Researcher: This site on a DUF1579 domain-containing protein from Agarivorans mixes acidic side chains with exposed hydrophobic ones. How does a helical minibinder cover the greasy parts while satisfying the charges beside them?

The target is: MKLSILLLPFLLTSGLLHAQDAINLDSLIGLWGSSEDQGQSIWGYDQYNADGTINSWGTFPDSIADFRIDGRYEISGELGTTICLTISRTSHPEILPVGTQWCDQIISISEDEFVYQDPDGEQHVLYRQKVGEAYY

The starting binder is: VRSPSEETLERYAAAIRFLLPEYFFLRKAYRRLRRRAGSSSSSSSSSALEEAFDEMFRALKEALAYYFQRYEEARRR

Computed backbone of the complex, before any changes:
Amino acid sequence: MKLSILLLPFLLTSGLLHAQDAINLDSLIGLWGSSEDQGQSIWGYDQYNADGTINSWGTFPDSIADFRIDGRYEISGELGTTICLTISRTSHPEILPVGTQWCDQIISISEDEFVYQDPDGEQHVLYRQKVGEAYY
Amino acid sequence: VRSPSEETLERYAAAIRFLLPEYFFLRKAYRRLRRRAGSSSSSSSSSALEEAFDEMFRALKEALAYYFQRYEEARRR
Repeated sequence: MKLSILLLPFLLTSGLLHAQDAINLDSLIGLWGSSEDQGQSIWGYDQYNADGTINSWGTFPDSIADFRIDGRYEISGELGTTICLTISRTSHPEILPVGTQWCDQIISISEDEFVYQDPDGEQHVLYRQKVGEAYY
Repeated sequence: VRSPSEETLERYAAAIRFLLPEYFFLRKAYRRLRRRAGSSSSSSSSSALEEAFDEMFRALKEALAYYFQRYEEARRR
């Protein structure tokens, strides 16, 4: 039986494992909530779909306005940690037009939290929600 | 094709595009200020600064809420 004997030496290099196992992209799929109180209240939802689409909806903080946004996401970069979103539909097209694109850095994805860093270096946390708890 | 409702919609959208980044920036500062005030023992000088910031931030929130409401009304027409 010729199993991948080469994988055993790779697994022994713990420093490389830290860099390589930072992001599990299958864990990105699901429903995430934006919160200012560590998940106690959710003002916005992001649904990452396996087909590469994202649906985002909610109410801006202070109940300023409701929003509904659809797009696509793509993972890139040397370490596969850059996530870029491109808007395909928006409730506010004169404010956030179709075709708008931005990229963030994925810091970590766990069963409970999705941490990313924006281009300004500010880290943000999204809190995993049970799929079906909020509808688009 | 330019109509009066399209010009009105763009005016409200322009105001929002200008104000919304300022709102999120100041909201970050506001939340940091309130965190510090929650741990501070001094109330007199901190209270005055906090009141001035609260008033400015409230005015910004009200302006954004107004422009979003007007924008959304214009889109429905």

Modeller: All structures and binding changes here are computed, not measured. Each candidate is compared with the template, the best design so far. Substituted residues belong to the binder, and the partners they touch belong to the target.

Researcher: Binder Ile16 rests against Ile95, while Arg75 touches Pro93 and forms a salt bridge with Glu94. Is it correct that I16V+R75M is predicted to outperform the template?

Modeller: Incorrect; it is predicted to underperform badly, with no reliable bound arrangement. Shortening a hydrophobic contact and removing a charge pair could both contribute.

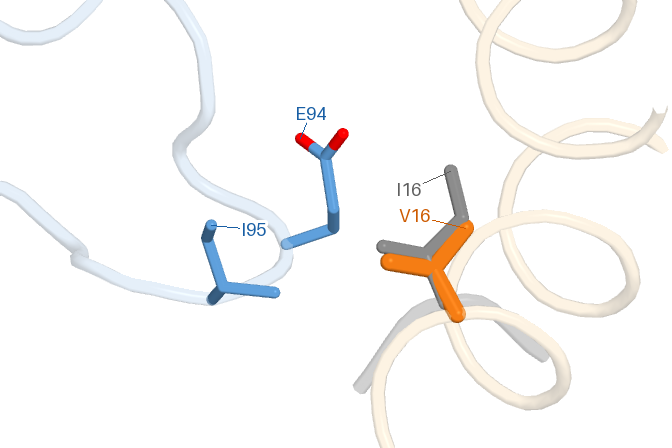
I16V beside Glu94 and Ile95, with the old side chain gray, the new one orange and target residues blue. Throughout, dashed lines are the polar contacts of just the one model drawn; some don't hold up in repeat predictions, and the text doesn't count them.

Researcher: Lys61, on the binder's second helix, lies against Asp62. True or false: K61M is predicted to bind less tightly.

Modeller: True, less tightly. Methionine touches both Asp62 and Ile64, but a greasy side chain may be a poor neighbour for the carboxylate.

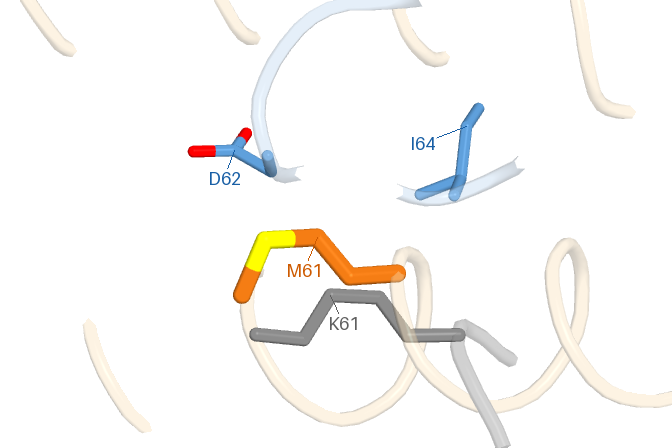
K61M beside target Asp62 and Ile64.

Researcher: Leu9 touches Glu94. Tyr71 lies against His92, Glu94 and Ile95, and hydrogen-bonds to Glu94. What would you anticipate from L9R+Y71G?

Modeller: A steep predicted decline, with no dependable placement. Glycine removes the ring and tends to destabilise helices, though Arg9 may share the blame.

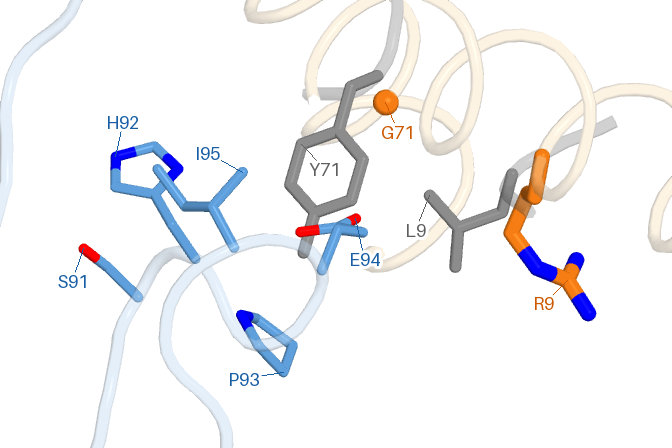
L9R+Y71G beside the target loop from Ser91 to Ile95.

Researcher: Ala13 sits against Glu94, and Arg31 engages Glu36 through a salt bridge and a backbone hydrogen bond. Assume A13M+R31N is introduced. Is binding predicted to drop?

Modeller: Yes, sharply, and the docking becomes uncertain. Methionine may crowd the loop, while asparagine lacks arginine's reach and charge.

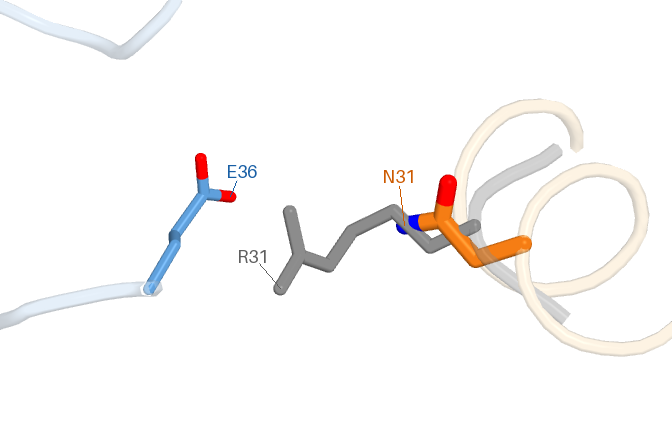
R31N overlaid on the template's pose, near Glu36.

Researcher: Glu10 only grazes Glu94, which Arg75 pairs with. Could you check whether E10D+R75T gives the target a stronger partner?

Modeller: No, a much weaker one is predicted, without a trustworthy pose. Losing the salt bridge is a plausible cause, but neither Arg75 replacement comes alone.

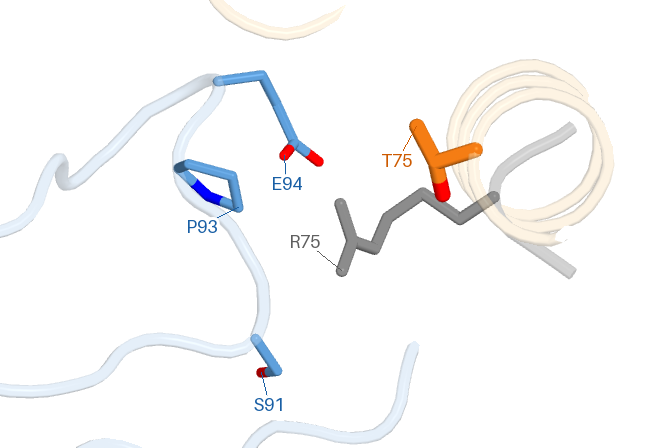
R75T near Ser91, Pro93 and Glu94.

Researcher: Take Ile16 and its contact with Ile95 again. Is it correct that I16Y outperforms the template?

Modeller: Incorrect; predicted binding is far worse, and no convincing complex emerges. The ring is probably too bulky for a space that suits isoleucine.

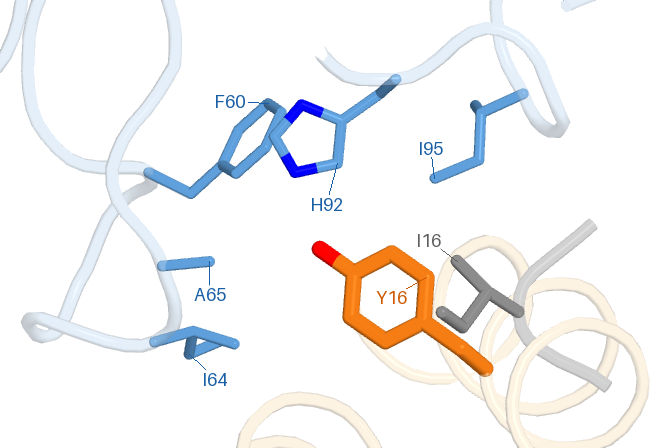
I16Y among target Phe60, Ile64, His92 and Ile95.

Researcher: Leu9, early in the first helix, leans on Glu94. True or false: L9I binds less tightly.

Modeller: False; it is predicted to bind more tightly, and becomes the template. Ile9 touches the same residue, so the contacts don't explain the gain. Branching nearer the backbone may simply fit better.

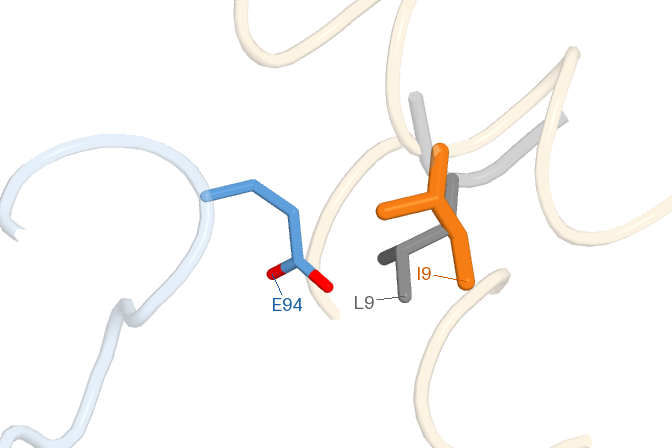
L9I beside Glu94.

Researcher: Ala13 meets that same glutamate. What would you anticipate from A13N?

Modeller: A large predicted decline, with no credible pose. Alanine probably lets the helix approach the loop closely, leaving little room for anything larger.

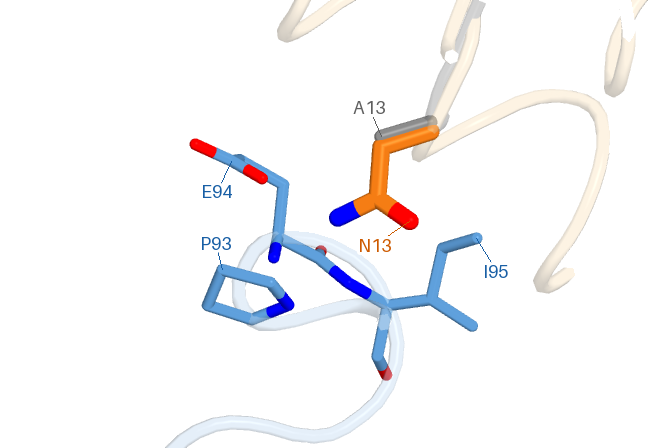
A13N overlaid on the template's pose, near Pro93, Glu94 and Ile95.

Researcher: Glu10 skims Glu94 and Ala13 presses against it. With E10R+A13R, is binding predicted to drop?

Modeller: Yes, heavily, and the binder has no secure placement. Positive charge might suit a glutamate, but crowding at position 13 would fit every replacement there, even though Arg10's effect is unresolved.

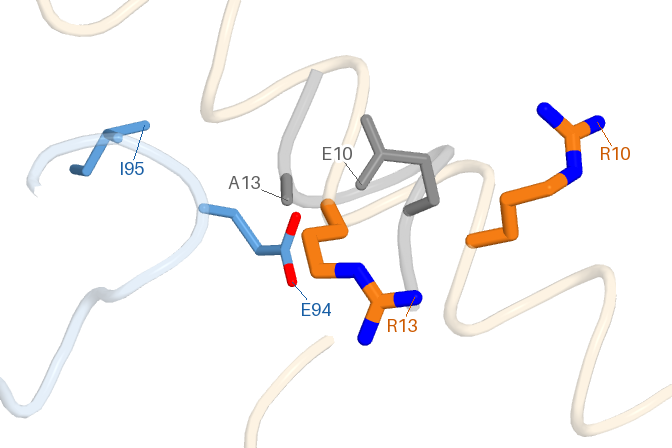
E10R+A13R near Glu94 and Ile95.

Researcher: Leu20 lightly brushes Phe60. Does L20R make a stronger partner?

Modeller: No, a weaker one in the prediction. Arginine also just brushes Phe60, and probably brings charge into hydrophobic surroundings.

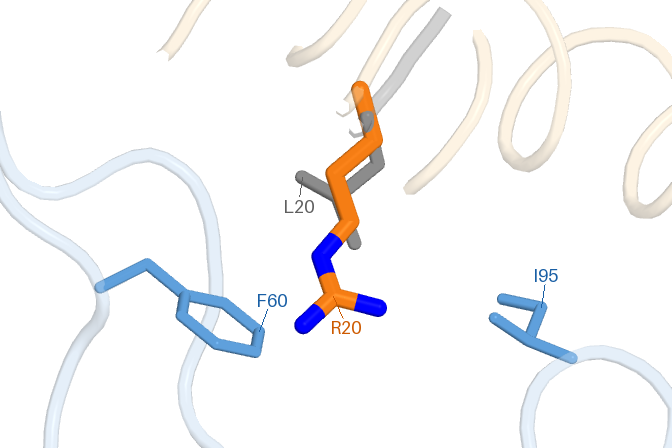
L20R near Phe60 and Ile95.

Researcher: Ser5 has no lasting target contact, and Lys61 now touches Asp62 and Ile64. Is it correct that S5R+K61S outperforms the template?

Modeller: Correct, as predicted binding goes, and both substitutions join the template. Arg5 finds no stable partner, and Ser61 keeps both neighbours. Binder Ala65 gains contact with target Ile64, while Arg31 loses its backbone hydrogen bond to Glu36. A small polar residue may let the helix settle closer, but neither substitution can take sole credit.

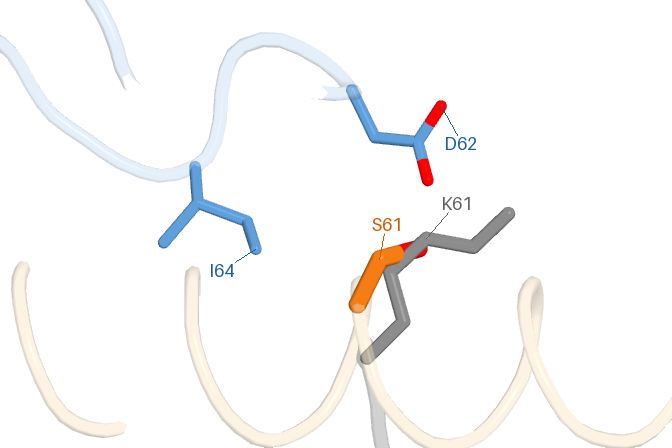
K61S beside Asp62 and Ile64.

Researcher: Tyr23 hydrogen-bonds to Asp62 and rests on Ile64. True or false: Y23N binds less tightly.

Modeller: True; predicted binding is far weaker and the pose unreliable. Asparagine is polar but probably too short to do either job.

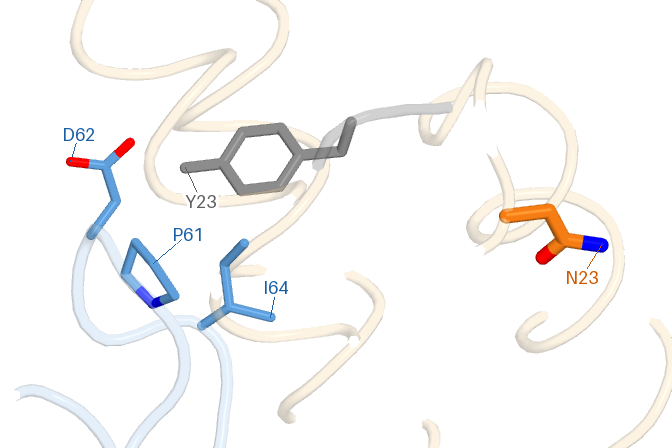
Y23N overlaid on the template's pose, near Pro61, Asp62 and Ile64.

Researcher: Arg2 lies in the binder's opening loop, without a regular target partner. What would you anticipate from R2L?

Modeller: Essentially no predicted change, so Arg2 stays. Leucine finds no partner either, consistent with a position outside the interface.

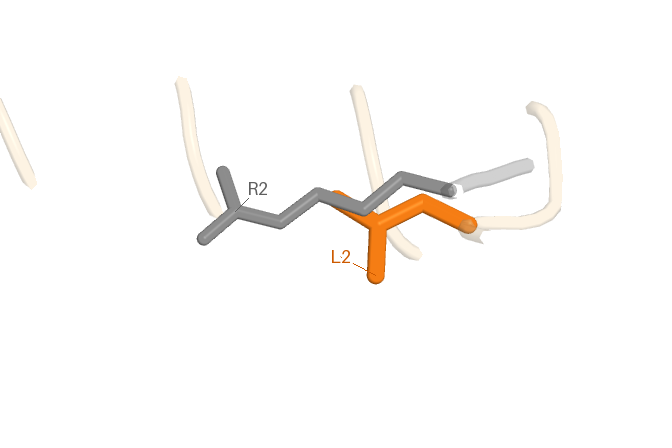
R2L, with no target residue close enough to draw.

Researcher: Ser61 touches Asp62 and Ile64. Tyr71 covers His92, Glu94 and Ile95, hydrogen-bonding to Glu94's side chain and backbone. With S61T+Y71D, is binding predicted to drop?

Modeller: Yes, greatly, leaving the bound arrangement in doubt. Aspartate removes the ring and puts negative charge near Glu94, a likely penalty, although threonine's part is unknown.

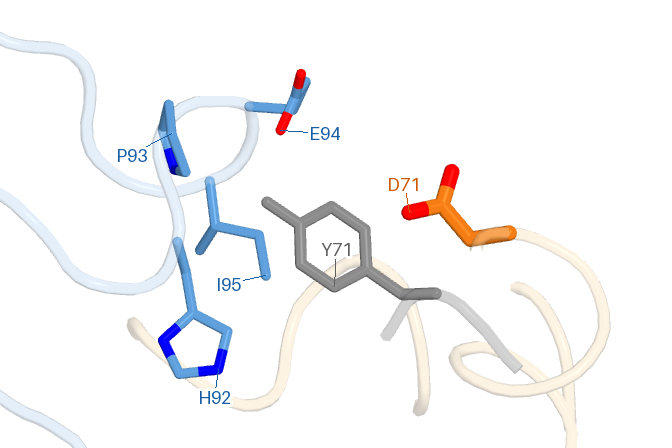
Y71D overlaid on the template's pose, near His92, Pro93, Glu94 and Ile95.

Researcher: Return to Tyr23, bridging Asp62 and Ile64. Does Y23I give a stronger partner?

Modeller: No, a far weaker one is predicted. Isoleucine hardly reaches either residue. Ser61 trades its close packing with Asp62 for a hydrogen bond, and Phe24 meets target Ile5, suggesting a rearranged complex. Hydrophobicity apparently cannot replace tyrosine's length and hydroxyl.

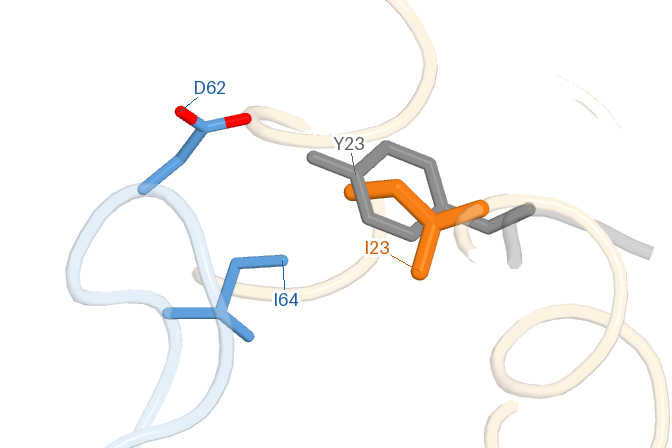
Y23I near Asp62 and Ile64, with the template overlaid on the new pose.

Researcher: Arg17 hydrogen-bonds to the Glu94 backbone and lies along Ile95. Is it correct that R17I outperforms the template?

Modeller: Incorrect; predicted performance is on par, and Arg17 stays. Isoleucine keeps the Ile95 contact without the hydrogen bond, suggesting that nonpolar contact is enough here.

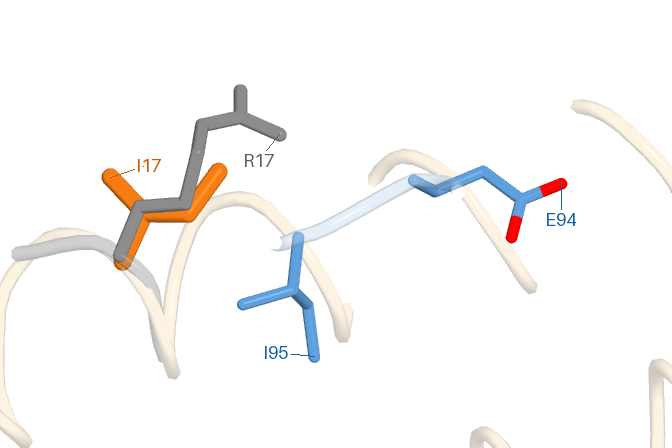
R17I beside Glu94 and Ile95.

Researcher: Phe24 nestles against Trp43, Phe60 and Pro61, while Leu49 has no consistent target contact. True or false: F24Q+L49K binds less tightly.

Modeller: True, according to the prediction. Neither new residue holds a target contact. Binder Lys28 gains salt bridges to Asp118 and Asp120, and Arg35 gains one to Glu122. These apparently don't offset the lost aromatic packing, though Lys49 may also matter.

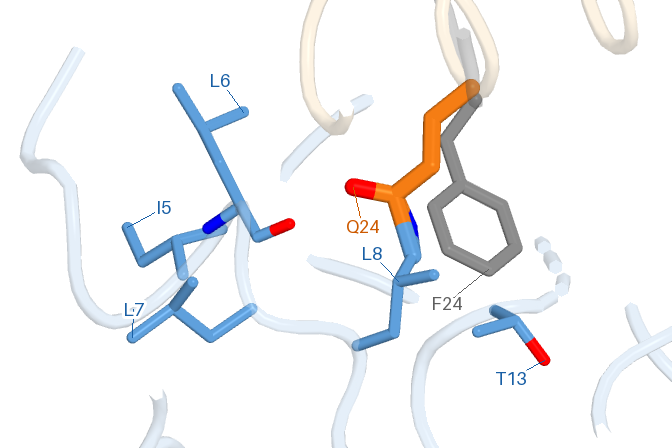
F24Q near target Ile5, Leu6, Leu7, Leu8 and Thr13, with the template overlaid on the new pose.

Researcher: Ser42, in the loop linking the binder's helices, keeps no contact with the target. What would you anticipate from S42G?

Modeller: Predicted binding is essentially unchanged, and serine stays. Glycine is likewise out of contact, so added flexibility seems to matter little.

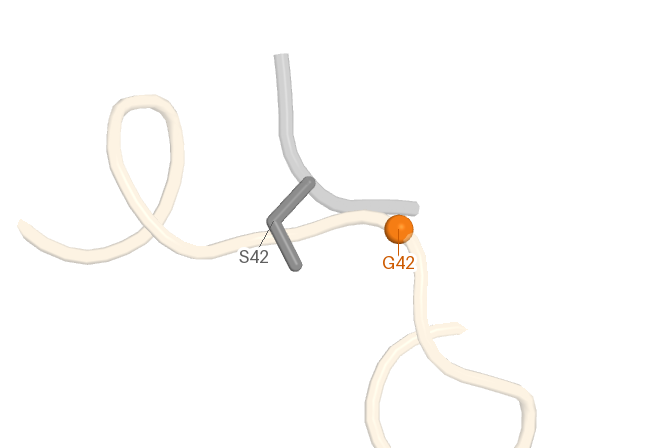
S42G, with the template overlaid on the new pose and no target residue near enough to draw.

Researcher: Tyr23 contacts Asp62 and Ile64, and Arg35 just grazes Gln38. With Y23Q+R35E, is binding predicted to drop?

Modeller: Yes, so the template stands. Gln23 touches Ile64 and hydrogen-bonds to the Pro61 backbone, while Glu35 has no lasting partner. Ser61 gains a hydrogen bond to Asp62, but binder Ala65 loses Ile64. The decline is milder than with asparagine or isoleucine, perhaps because glutamine combines reach with a polar tip, though R35E clouds the comparison.

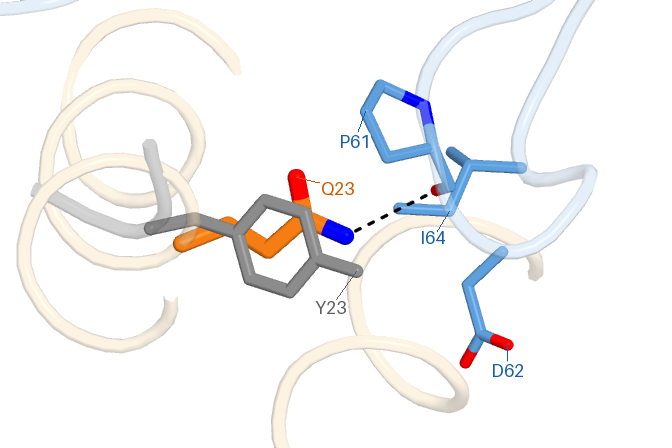
Y23Q near Pro61, Asp62 and Ile64.

Researcher: Which design comes out best overall?

Modeller: The one carrying S5R+L9I+K61S. It has a confidently modelled interface and is predicted to bind far better than the start.

Its sequence is: VRSPREETIERYAAAIRFLLPEYFFLRKAYRRLRRRAGSSSSSSSSSALEEAFDEMFRALSEALAYYFQRYEEARRR

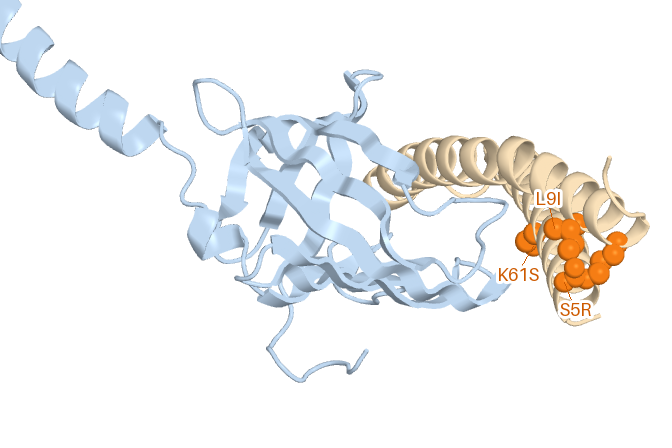
The final complex, with the target pale blue, the binder pale orange and side chains differing from the start as orange spheres.

Researcher: What does this target want from a binder?

Modeller: The predictions favor a closely fitted hydrophobic centre with charged edges. Binder Phe24 covers target Trp43, Phe60 and Pro61, and Leu20 adjoins Phe60. Binder Phe68, never varied, spans the target's Phe60, Ile64, Ala65, His92 and Ile95. Position 23 favors tyrosine, which reaches both Asp62 and Ile64, and serine suits position 61, at least alongside Arg5.

Along the target's loop from His92 to Ile95, the predictions favor isoleucine at binder positions 9 and 16, a small alanine at 13, and either arginine or isoleucine at 17. Tyr71 and Arg75 look worth keeping, although they only change in paired substitutions. At the edges, binder Arg27 and Arg31 pair with Glu36, Arg27 also with Asp62, and Lys28 and Arg32 with Glu122.

The predictions disfavor extra bulk at 13 or 16, arginine at 20, methionine at 61 and stripping the interface of its aromatic rings. Positive charge appears useful where it can reach a target carboxylate without crowding the fit.